The starting design was a helical minibinder of 68 residues, set against a RICIN domain-containing protein from Pseudomonas.

Target sequence: MKNEATPRDTTPPKKTPKDAPGAAIRIPDGVYKIYTSLTNAHIIDMSLSGGIIDDHNVKLFHDNNEPESTWKISYISAHDAHIINNGKLSQLMLKVIGDSGVYASYDTSSQSRAYHWVFKSAGTNVVYIESKASGDVLDVEDSNTADNTRILAGPYKGSANQKFKLVKIGNL

Starting binder: NEEDEKEDEEIKEGFLDVLSIMNRPELHEAYIGLKKAKKIKDPKEKRKYEKKLLKKFQKQMAEKAAAQ

Predicted complex (target, then binder):
Amino acid sequence: MKNEATPRDTTPPKKTPKDAPGAAIRIPDGVYKIYTSLTNAHIIDMSLSGGIIDDHNVKLFHDNNEPESTWKISYISAHDAHIINNGKLSQLMLKVIGDSGVYASYDTSSQSRAYHWVFKSAGTNVVYIESKASGDVLDVEDSNTADNTRILAGPYKGSANQKFKLVKIGNL
Amino acid sequence: NEEDEKEDEEIKEGFLDVLSIMNRPELHEAYIGLKKAKKIKDPKEKRKYEKKLLKKFQKQMAEKAAAQ
């Protein structure tokens, strides 16, 4: 790990992606549907089209009331963060991969910051879902509301495609 | 071919069904087996291995359900 004690030059900082504003909130442990504010009717879904242990695409889909479109959210005090496991395949967790990729990926330990999420208030019952790895937030690609639209992680913009409503449907 | 694709989909659906009722240690064991299957390059041998693995998990889950 690099030592921050080394003096930095006075070059103006490059434009840094802005973290989502608002207070971090703790989500009660539970099973949730995660609706996009674009429609209040489409939800974050895990694709089942790939191999079972592959990284699964995470996408927008109409509320189909299926287990793979539900998410188990747990707060982990040691990391001051949440992990988000898929409701059908609970060893698959939301993970940032690369610059903007969001997948449901197998992990035995959930120790990587790529699996850690902070929820920040975006209004009454509405949140930004921010990665601790990158500071980016979940983002419905191009504000496209069609089924199978990809969910990405991108810099905070405050736009409706980065806002989600959490609806608790059960306990862990 | 179409018969192979249908069989592969049936195997996958079988795994999705049994994995959905597993606890964390059972899922971890299952995922280790599935990682081994992914490394098998011959599709016929991979399918044979996956069928054997699926039958093992189905039996384990049926026995667990009967014991409860």
């Amino acid at each position: 790990m690099k030592n921050e004690a080394t003096p930095r030059d006075t070059t103006p900082p490059k434009k840094t992606p802005k973290d989502a504003p608002g207070a971090a909130i703790r989500i009660p442990d539970g099973v949730y549907k995660i609706y996009t504010s674009l429609t209040n009717a489409h939800i974050i879904d895990m694709s089942l089209s790939g191999g079972i242990i592959d990284d699964h695409n995470v996408k927008l889909f109409h509320d189909n009331n299926e287990p793979e479109s539900t998410w188990k959210i747990s707060y982990i005090s040691a990391h001051d963060a949440h992990i988000i496991n898929n409701g059908k395949l609970s060893q698959l967790m939301l993970k940032v991969i690369g610059d903007s990729g969001v997948y449901a990926s197998y992990d035995t330990s959930s120790q990587s910051r790529a699996y850690h999420w902070v929820f920040k208030s975006a209004g009454t019952n509405v949140v930004y879902i921010e990665s601790k790895a990158s500071g980016d937030v979940l983002d419905v690609e191009d504000s496209n509301t069609a089924d199978n639209t990809r969910i990405l992680a991108g810099p905070y913009k405050g736009s409706a495609n980065q806002k989600f409503k959490l609806v608790k449907i059960g306990n862990l | 071919n179409e018969e192979d694709e249908k069989e592969d989909e049936e195997i996958k659906e079988g795994f999705l069904d049994v994995l959905s009722i597993m606890n964390r240690p059972e899922l971890h064991e299952a995922y280790i087996g599935l990682k081994k299957a992914k490394k098998i390059k011959d599709p016929k041998e991979k399918r044979k291995y996956e069928k054997k693995l699926l039958k093992k998990f189905q039996k384990q889950m049926a026995e667990k359900a009967a014991a409860q």

The structures and binding outcomes described here all came from computational prediction, and none was measured.

The binder laid its first two helices across loops of the target. From helix 1, K12 hydrogen-bonded to the backbone of target L48 and G50, and joined F15 and L19 around target I52, while L16 reached target L48, K88 and L89. From helix 2, Y31, L34 and K35 surrounded target I53, and R24 and L27 leaned on target Q91. Binder H28 hydrogen-bonded to target Y106, and binder K38 formed a salt bridge with target D54. Each variant was built on, and compared with, the best design so far, called the parent.

The first variant was L27H/Y31W. L27 had rested on target Q91, and Y31 on target I53 and Y106. Predicted affinity rose, and the variant became the parent. H27 found no lasting partner and binder L16 left target L48, but W31 spread across target I52, I53, L89, Q91, L92 and Y106. The broad indole may have buried more nonpolar surface, although neither swap was tested alone.

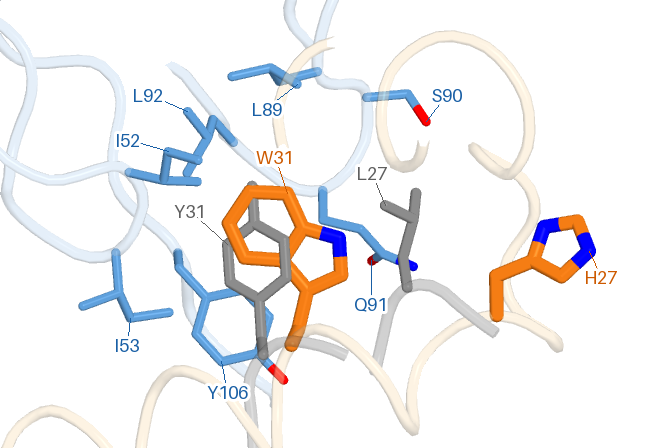
Y31W and L27H near target I52, I53, L89, Q91 and Y106, with old side chains in gray, new ones in orange and target residues in blue. The close-ups each come from a single predicted structure, whose polar contacts are dashed; only those that persist from model to model count as bonds in the text.

Next came S20D/H27F/K38Q/Q58K. S20 had touched target K88, and K38 had lain on target I53 while pairing with D54. Neither H27 nor Q58, in helix 3, had a steady contact. The combination was predicted to be beneficial and was carried forward. F27 settled against target Q91 and Y106, Q38 hydrogen-bonded to target D54, D20 only grazed the target, and K58 stayed free. Binder R24 gained a hydrogen bond to the backbone of target D107, while W31 withdrew from target I52 and Q91. The new phenyl ring plausibly improved the fit, but its share cannot be separated from the others.

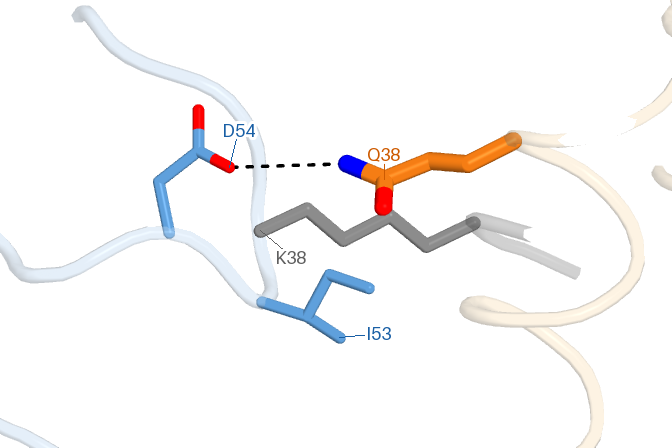
K38Q beside target I53 and D54.

L16W/R24L/F27H/K35F altered both contact helices. L16 had touched target L89, R24 target Q91 and D107, F27 target Q91 and Y106, and K35 target I53. Predicted affinity fell sharply, and the binder could not be placed reliably. Leucine cannot supply arginine's side-chain hydrogen bond, and histidine had already shown no steady contact at 27, so either swap may have contributed.

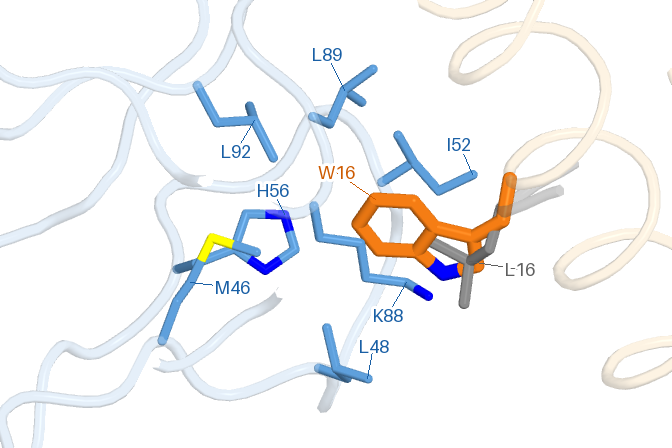
L16W among target L48, I52, H56, K88 and L89.

K12L/F27M replaced the lysine bonded to the backbone of target L48 and G50, along with the ring lying on target Q91 and Y106. This variant was expected to be a much weaker binder, and its position on the target was uncertain. Lysine's amino group suits exposed carbonyls in a loop, and leucine offers them nothing, which was one likely cost.

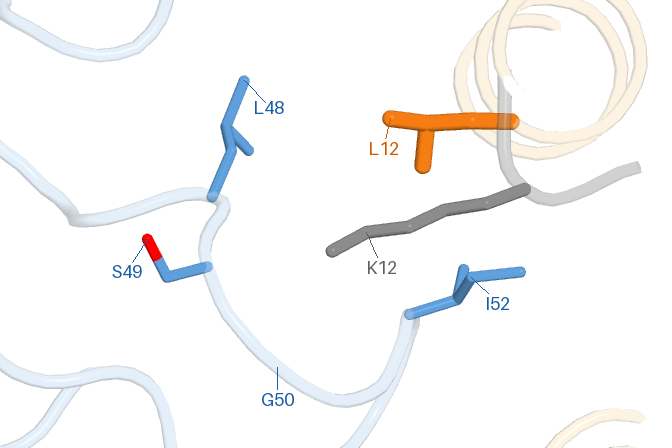
K12L beside target L48, S49, G50 and I52.

In F15E/D20F, the old phenylalanine had covered target I52, and the aspartate had merely brushed target G87, K88 and L89. The pair was predicted to be strongly deleterious. No dependable complex emerged, but a carboxylate would be a poor neighbour for target I52, since burying a charge without a partner is costly.

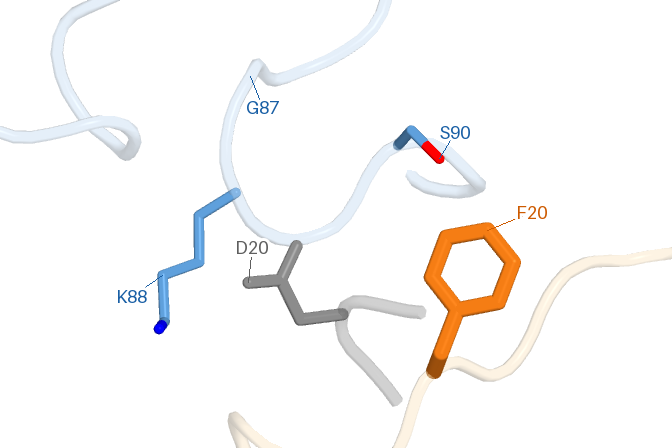
D20F, overlaid on the parent's pose, near target G87, K88 and S90.

F15I/W31V exchanged aromatic rings for branched aliphatic side chains. F15 had met target I52, and W31 target I53, Y106 and T108. The variant greatly underperformed in silico and had no well-defined binding mode. Both positions remained hydrophobic, which suggests that size or shape also mattered, or that the β-branched residues suited the helices poorly.

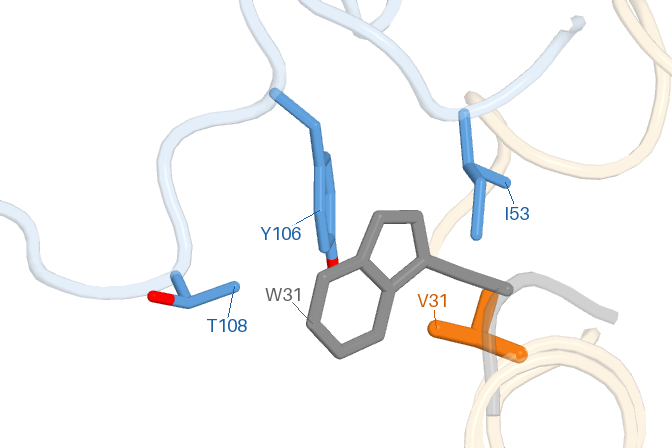
W31V, overlaid on the parent's pose, with target I53, Y106 and T108.

F27M/K35R changed the ring against target Q91 and Y106 and the lysine against target I53. A steep fall in predicted affinity followed, leaving no trustworthy contacts to inspect. Because K35R preserved the charge, the flexible methionine seems the likelier cause, though it was again accompanied by another swap.

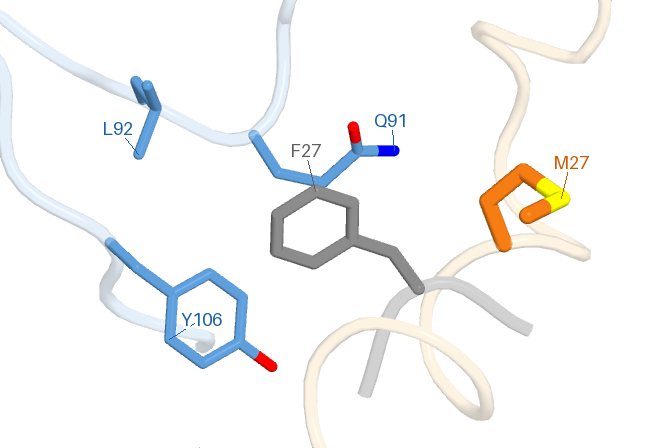
F27M near target Q91, L92 and Y106.

Before H28Q/W31V, H28 had both hydrogen-bonded to target Y106 and pressed against it, while W31 had spanned target I53, Y106 and T108. These swaps were predicted to be highly deleterious. Q28 made no steady contact, and V31 still reached target I53 and Y106 but not T108. A looser hold around target Y106 probably accounted for part of the loss.

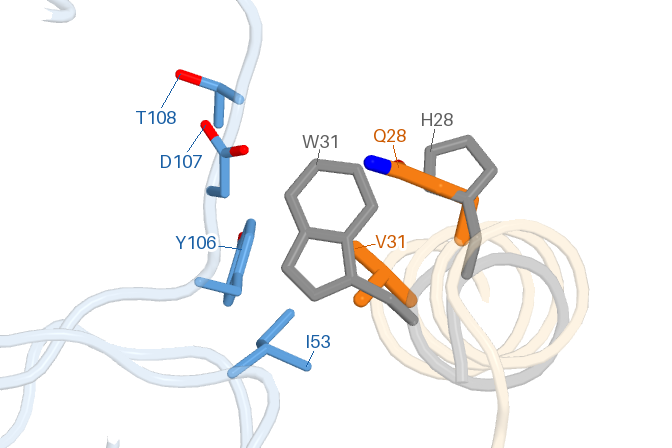
W31V and H28Q around target I53, Y106, D107 and T108.

L16Y/W31Y put tyrosine in place of a leucine that touched only target L89 and of the tryptophan on target I53, Y106 and T108. The variant outperformed the parent in silico and replaced it. Y31 kept the same partners, whereas Y16 reached target L48, I52, H56, K88 and L89. Binder E13 gained a salt bridge with target K88, and binder L19 and F27 met target L89, although L34 left target I52. The contacts suggest that Y16 helped by bridging the target's loops, but the return to Y31 may also have counted.

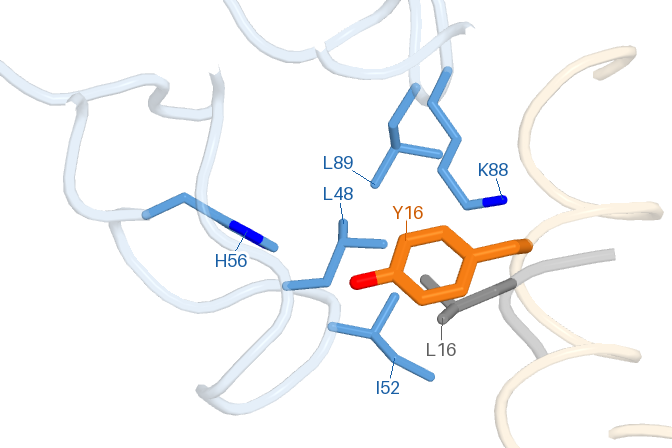
L16Y among target L48, I52, H56, K88 and L89.

On this parent, F27V/L34Q changed the ring that now touched target L89, Q91 and Y106, and the leucine on target I53. Predicted affinity fell a long way, and the docking became unreliable. Valine probably lacked the ring's reach, while glutamine brought a polar amide to a nonpolar contact.

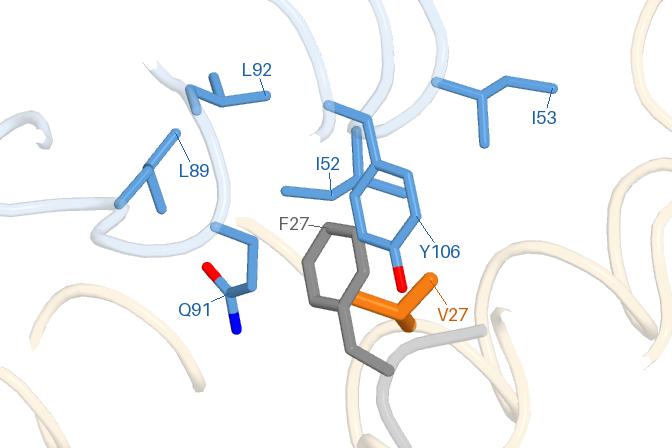
F27V with target L89, Q91, L92 and Y106.

K12F/L19V was confined to helix 1, where K12 had bonded to the backbone of target L48 and G50 and L19 had touched target L89. The result was expected to be a far weaker binder, with no credible placement. As with K12L, removing the hydrogen-bond donor was a plausible cause, though the shorter valine could have added to it.

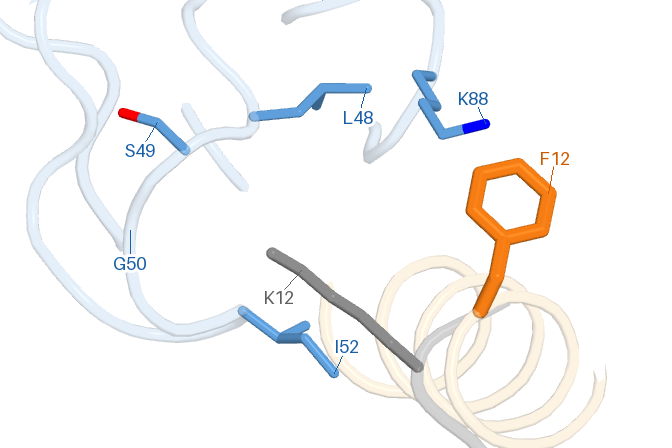
K12F, overlaid on the parent's pose, beside target L48, G50 and I52.

N23T/G33L involved a loop asparagine that grazed target Q91 and a helix 2 glycine with no steady target contact. Predicted affinity rose, and both swaps were kept. T23 still only skimmed target Q91, and L33 made no lasting contact. Elsewhere, binder D20 gained a hydrogen bond to target S90 and met target L89, from which binder L19 eased away. Contacts at the swapped sites do not explain the gain. Replacing glycine may have steadied the helix, or threonine may have adjusted the loop.

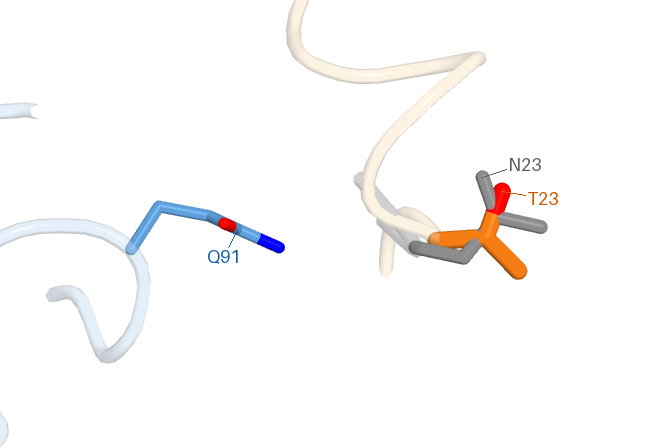
N23T next to target Q91.

In E13L/F27V, the glutamate had paired with target K88, and the phenylalanine had lain across target L89, Q91 and Y106. The variant underperformed badly in silico, and no convincing complex was obtained. Leucine cannot form the salt bridge, and valine offers less surface than a ring, so both swaps were suspect.

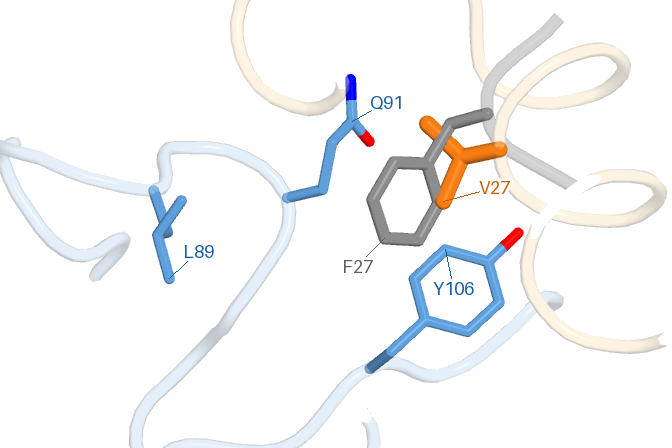
F27V facing target L89, Q91 and Y106.

F15W/L34E changed the residues resting on target I52 and I53, respectively. It was predicted to be severely deleterious. W15 stayed on target I52, and E34 lay against both isoleucines, probably an unfavorable setting for a charge. Binder K12 also left target I52 and traded its backbone bonds at target L48 and G50 for S49, hinting that the larger ring had disturbed its neighbour.

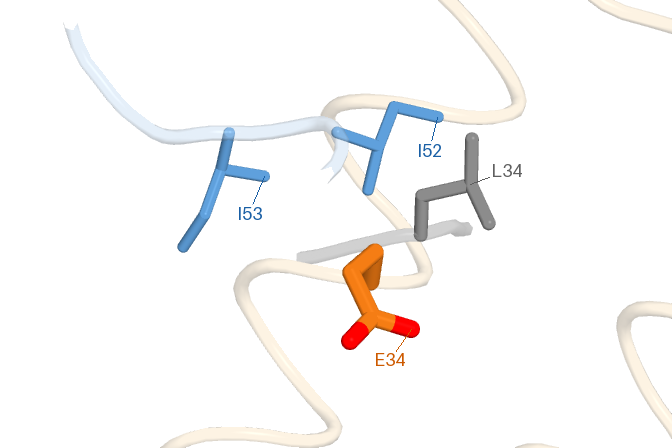
L34E beside target I52 and I53.

L19I/L34M replaced a leucine that lightly brushed target I52 and L89 and another that sat on target I53. Predicted affinity fell markedly. I19 met target L89, and M34 touched target I52 and I53. However, binder E13 lost its salt bridge, Y16 parted from target H56, and D20 slipped off target L89. Even these conservative swaps seem to have shifted the seating of helix 1.

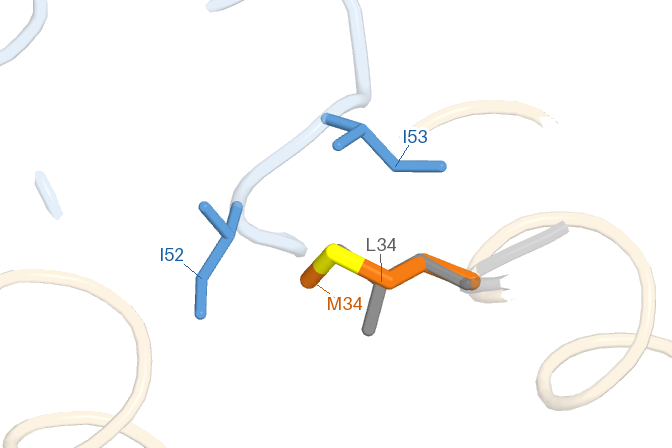
L34M with target I52 and I53.

F27Y/Y31D altered the rings flanking target Y106, of which F27 had also touched target L89 and Q91, and Y31 target I53. A much weaker binder was expected from this pair. Y27 touched only target T108, and D31 met target Y106 and T108 but not I53. Binder R24 and H28 lost their hydrogen bonds to the target, suggesting that helix 2 fitted poorly with a short, charged residue in its aromatic cluster.

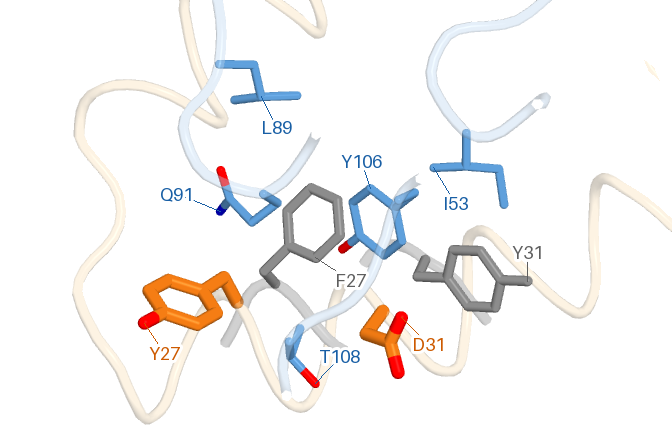
F27Y and Y31D among target I53, L89, Q91, Y106 and T108.

L19A/L34F shrank the side chain skimming target I52 and L89 and enlarged the one on target I53. In silico it underperformed by a wide margin, and its binding mode was unresolved. A cavity at 19 or crowding at 34 is conceivable, but no contacts were available to decide.

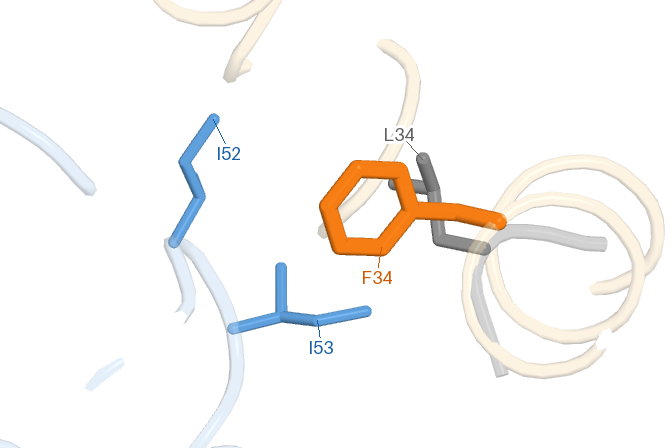
L34F near target I52 and I53.

D20N/R24I/F27Y/L34I followed. D20 had hydrogen-bonded to target S90, and R24 to the backbone of target D107. F27 had covered target L89, Q91 and Y106, and L34 target I53. Predicted affinity fell heavily. N20, Y27 and I34 kept their predecessors' partners, but I24 only grazed target Q91, and binder H28 and K35 lost their packing against target Y106 and I53, respectively. The missing arginine bond may have mattered, although the other swaps cannot be cleared.

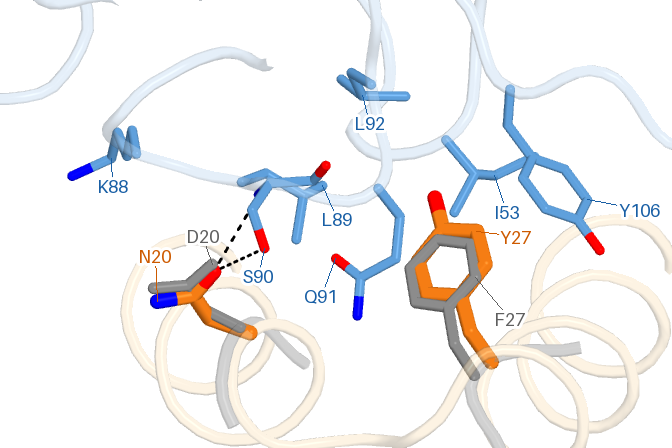
F27Y and D20N near target L89, S90, Q91 and Y106.

The best design overall was the parent established by N23T/G33L. It differed from the start by L16Y/S20D/N23T/L27F/G33L/K38Q/Q58K, had a confidently modelled interface, and was expected to be a far stronger binder than the starting design.

Final binder: NEEDEKEDEEIKEGFYDVLDIMTRPEFHEAYILLKKAQKIKDPKEKRKYEKKLLKKFKKQMAEKAAAQ

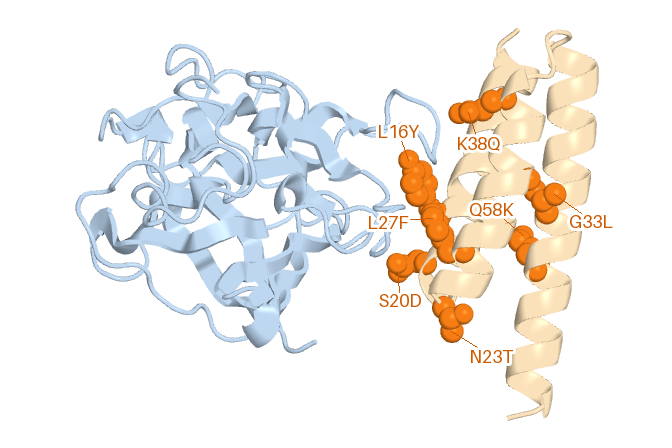
The final complex, with the target in pale blue, the binder in pale orange and side chains that differ from the start as orange spheres.

Against this target, the predictions favor a binder that covers the nonpolar loop residues I52, I53 and L89, together with Y106, using well-fitted rings. On the binder, that means phenylalanine at 15 and 27, tyrosine at 16, and tyrosine or tryptophan at 31, supported by leucine at 19 and 34 and the aliphatic stem of K35. They also favor a rim of polar partners: binder K12 and R24 for the target's exposed backbone, E13 for target K88, D20 for target S90, H28 for target Y106 and Q38 for target D54. Binder T23 and L33 are worth keeping together despite their minimal contact.

The predictions disfavor variants that shrink the rings at binder 15, 27 or 31, put acids against the target's isoleucines, or make 12, 13 or 24 nonpolar. Mild changes also call for caution, since every variant with tyrosine at 27 or a replacement for L19 or L34 fared much worse. Because the swaps always came in groups, each preference at a single position remains an inference.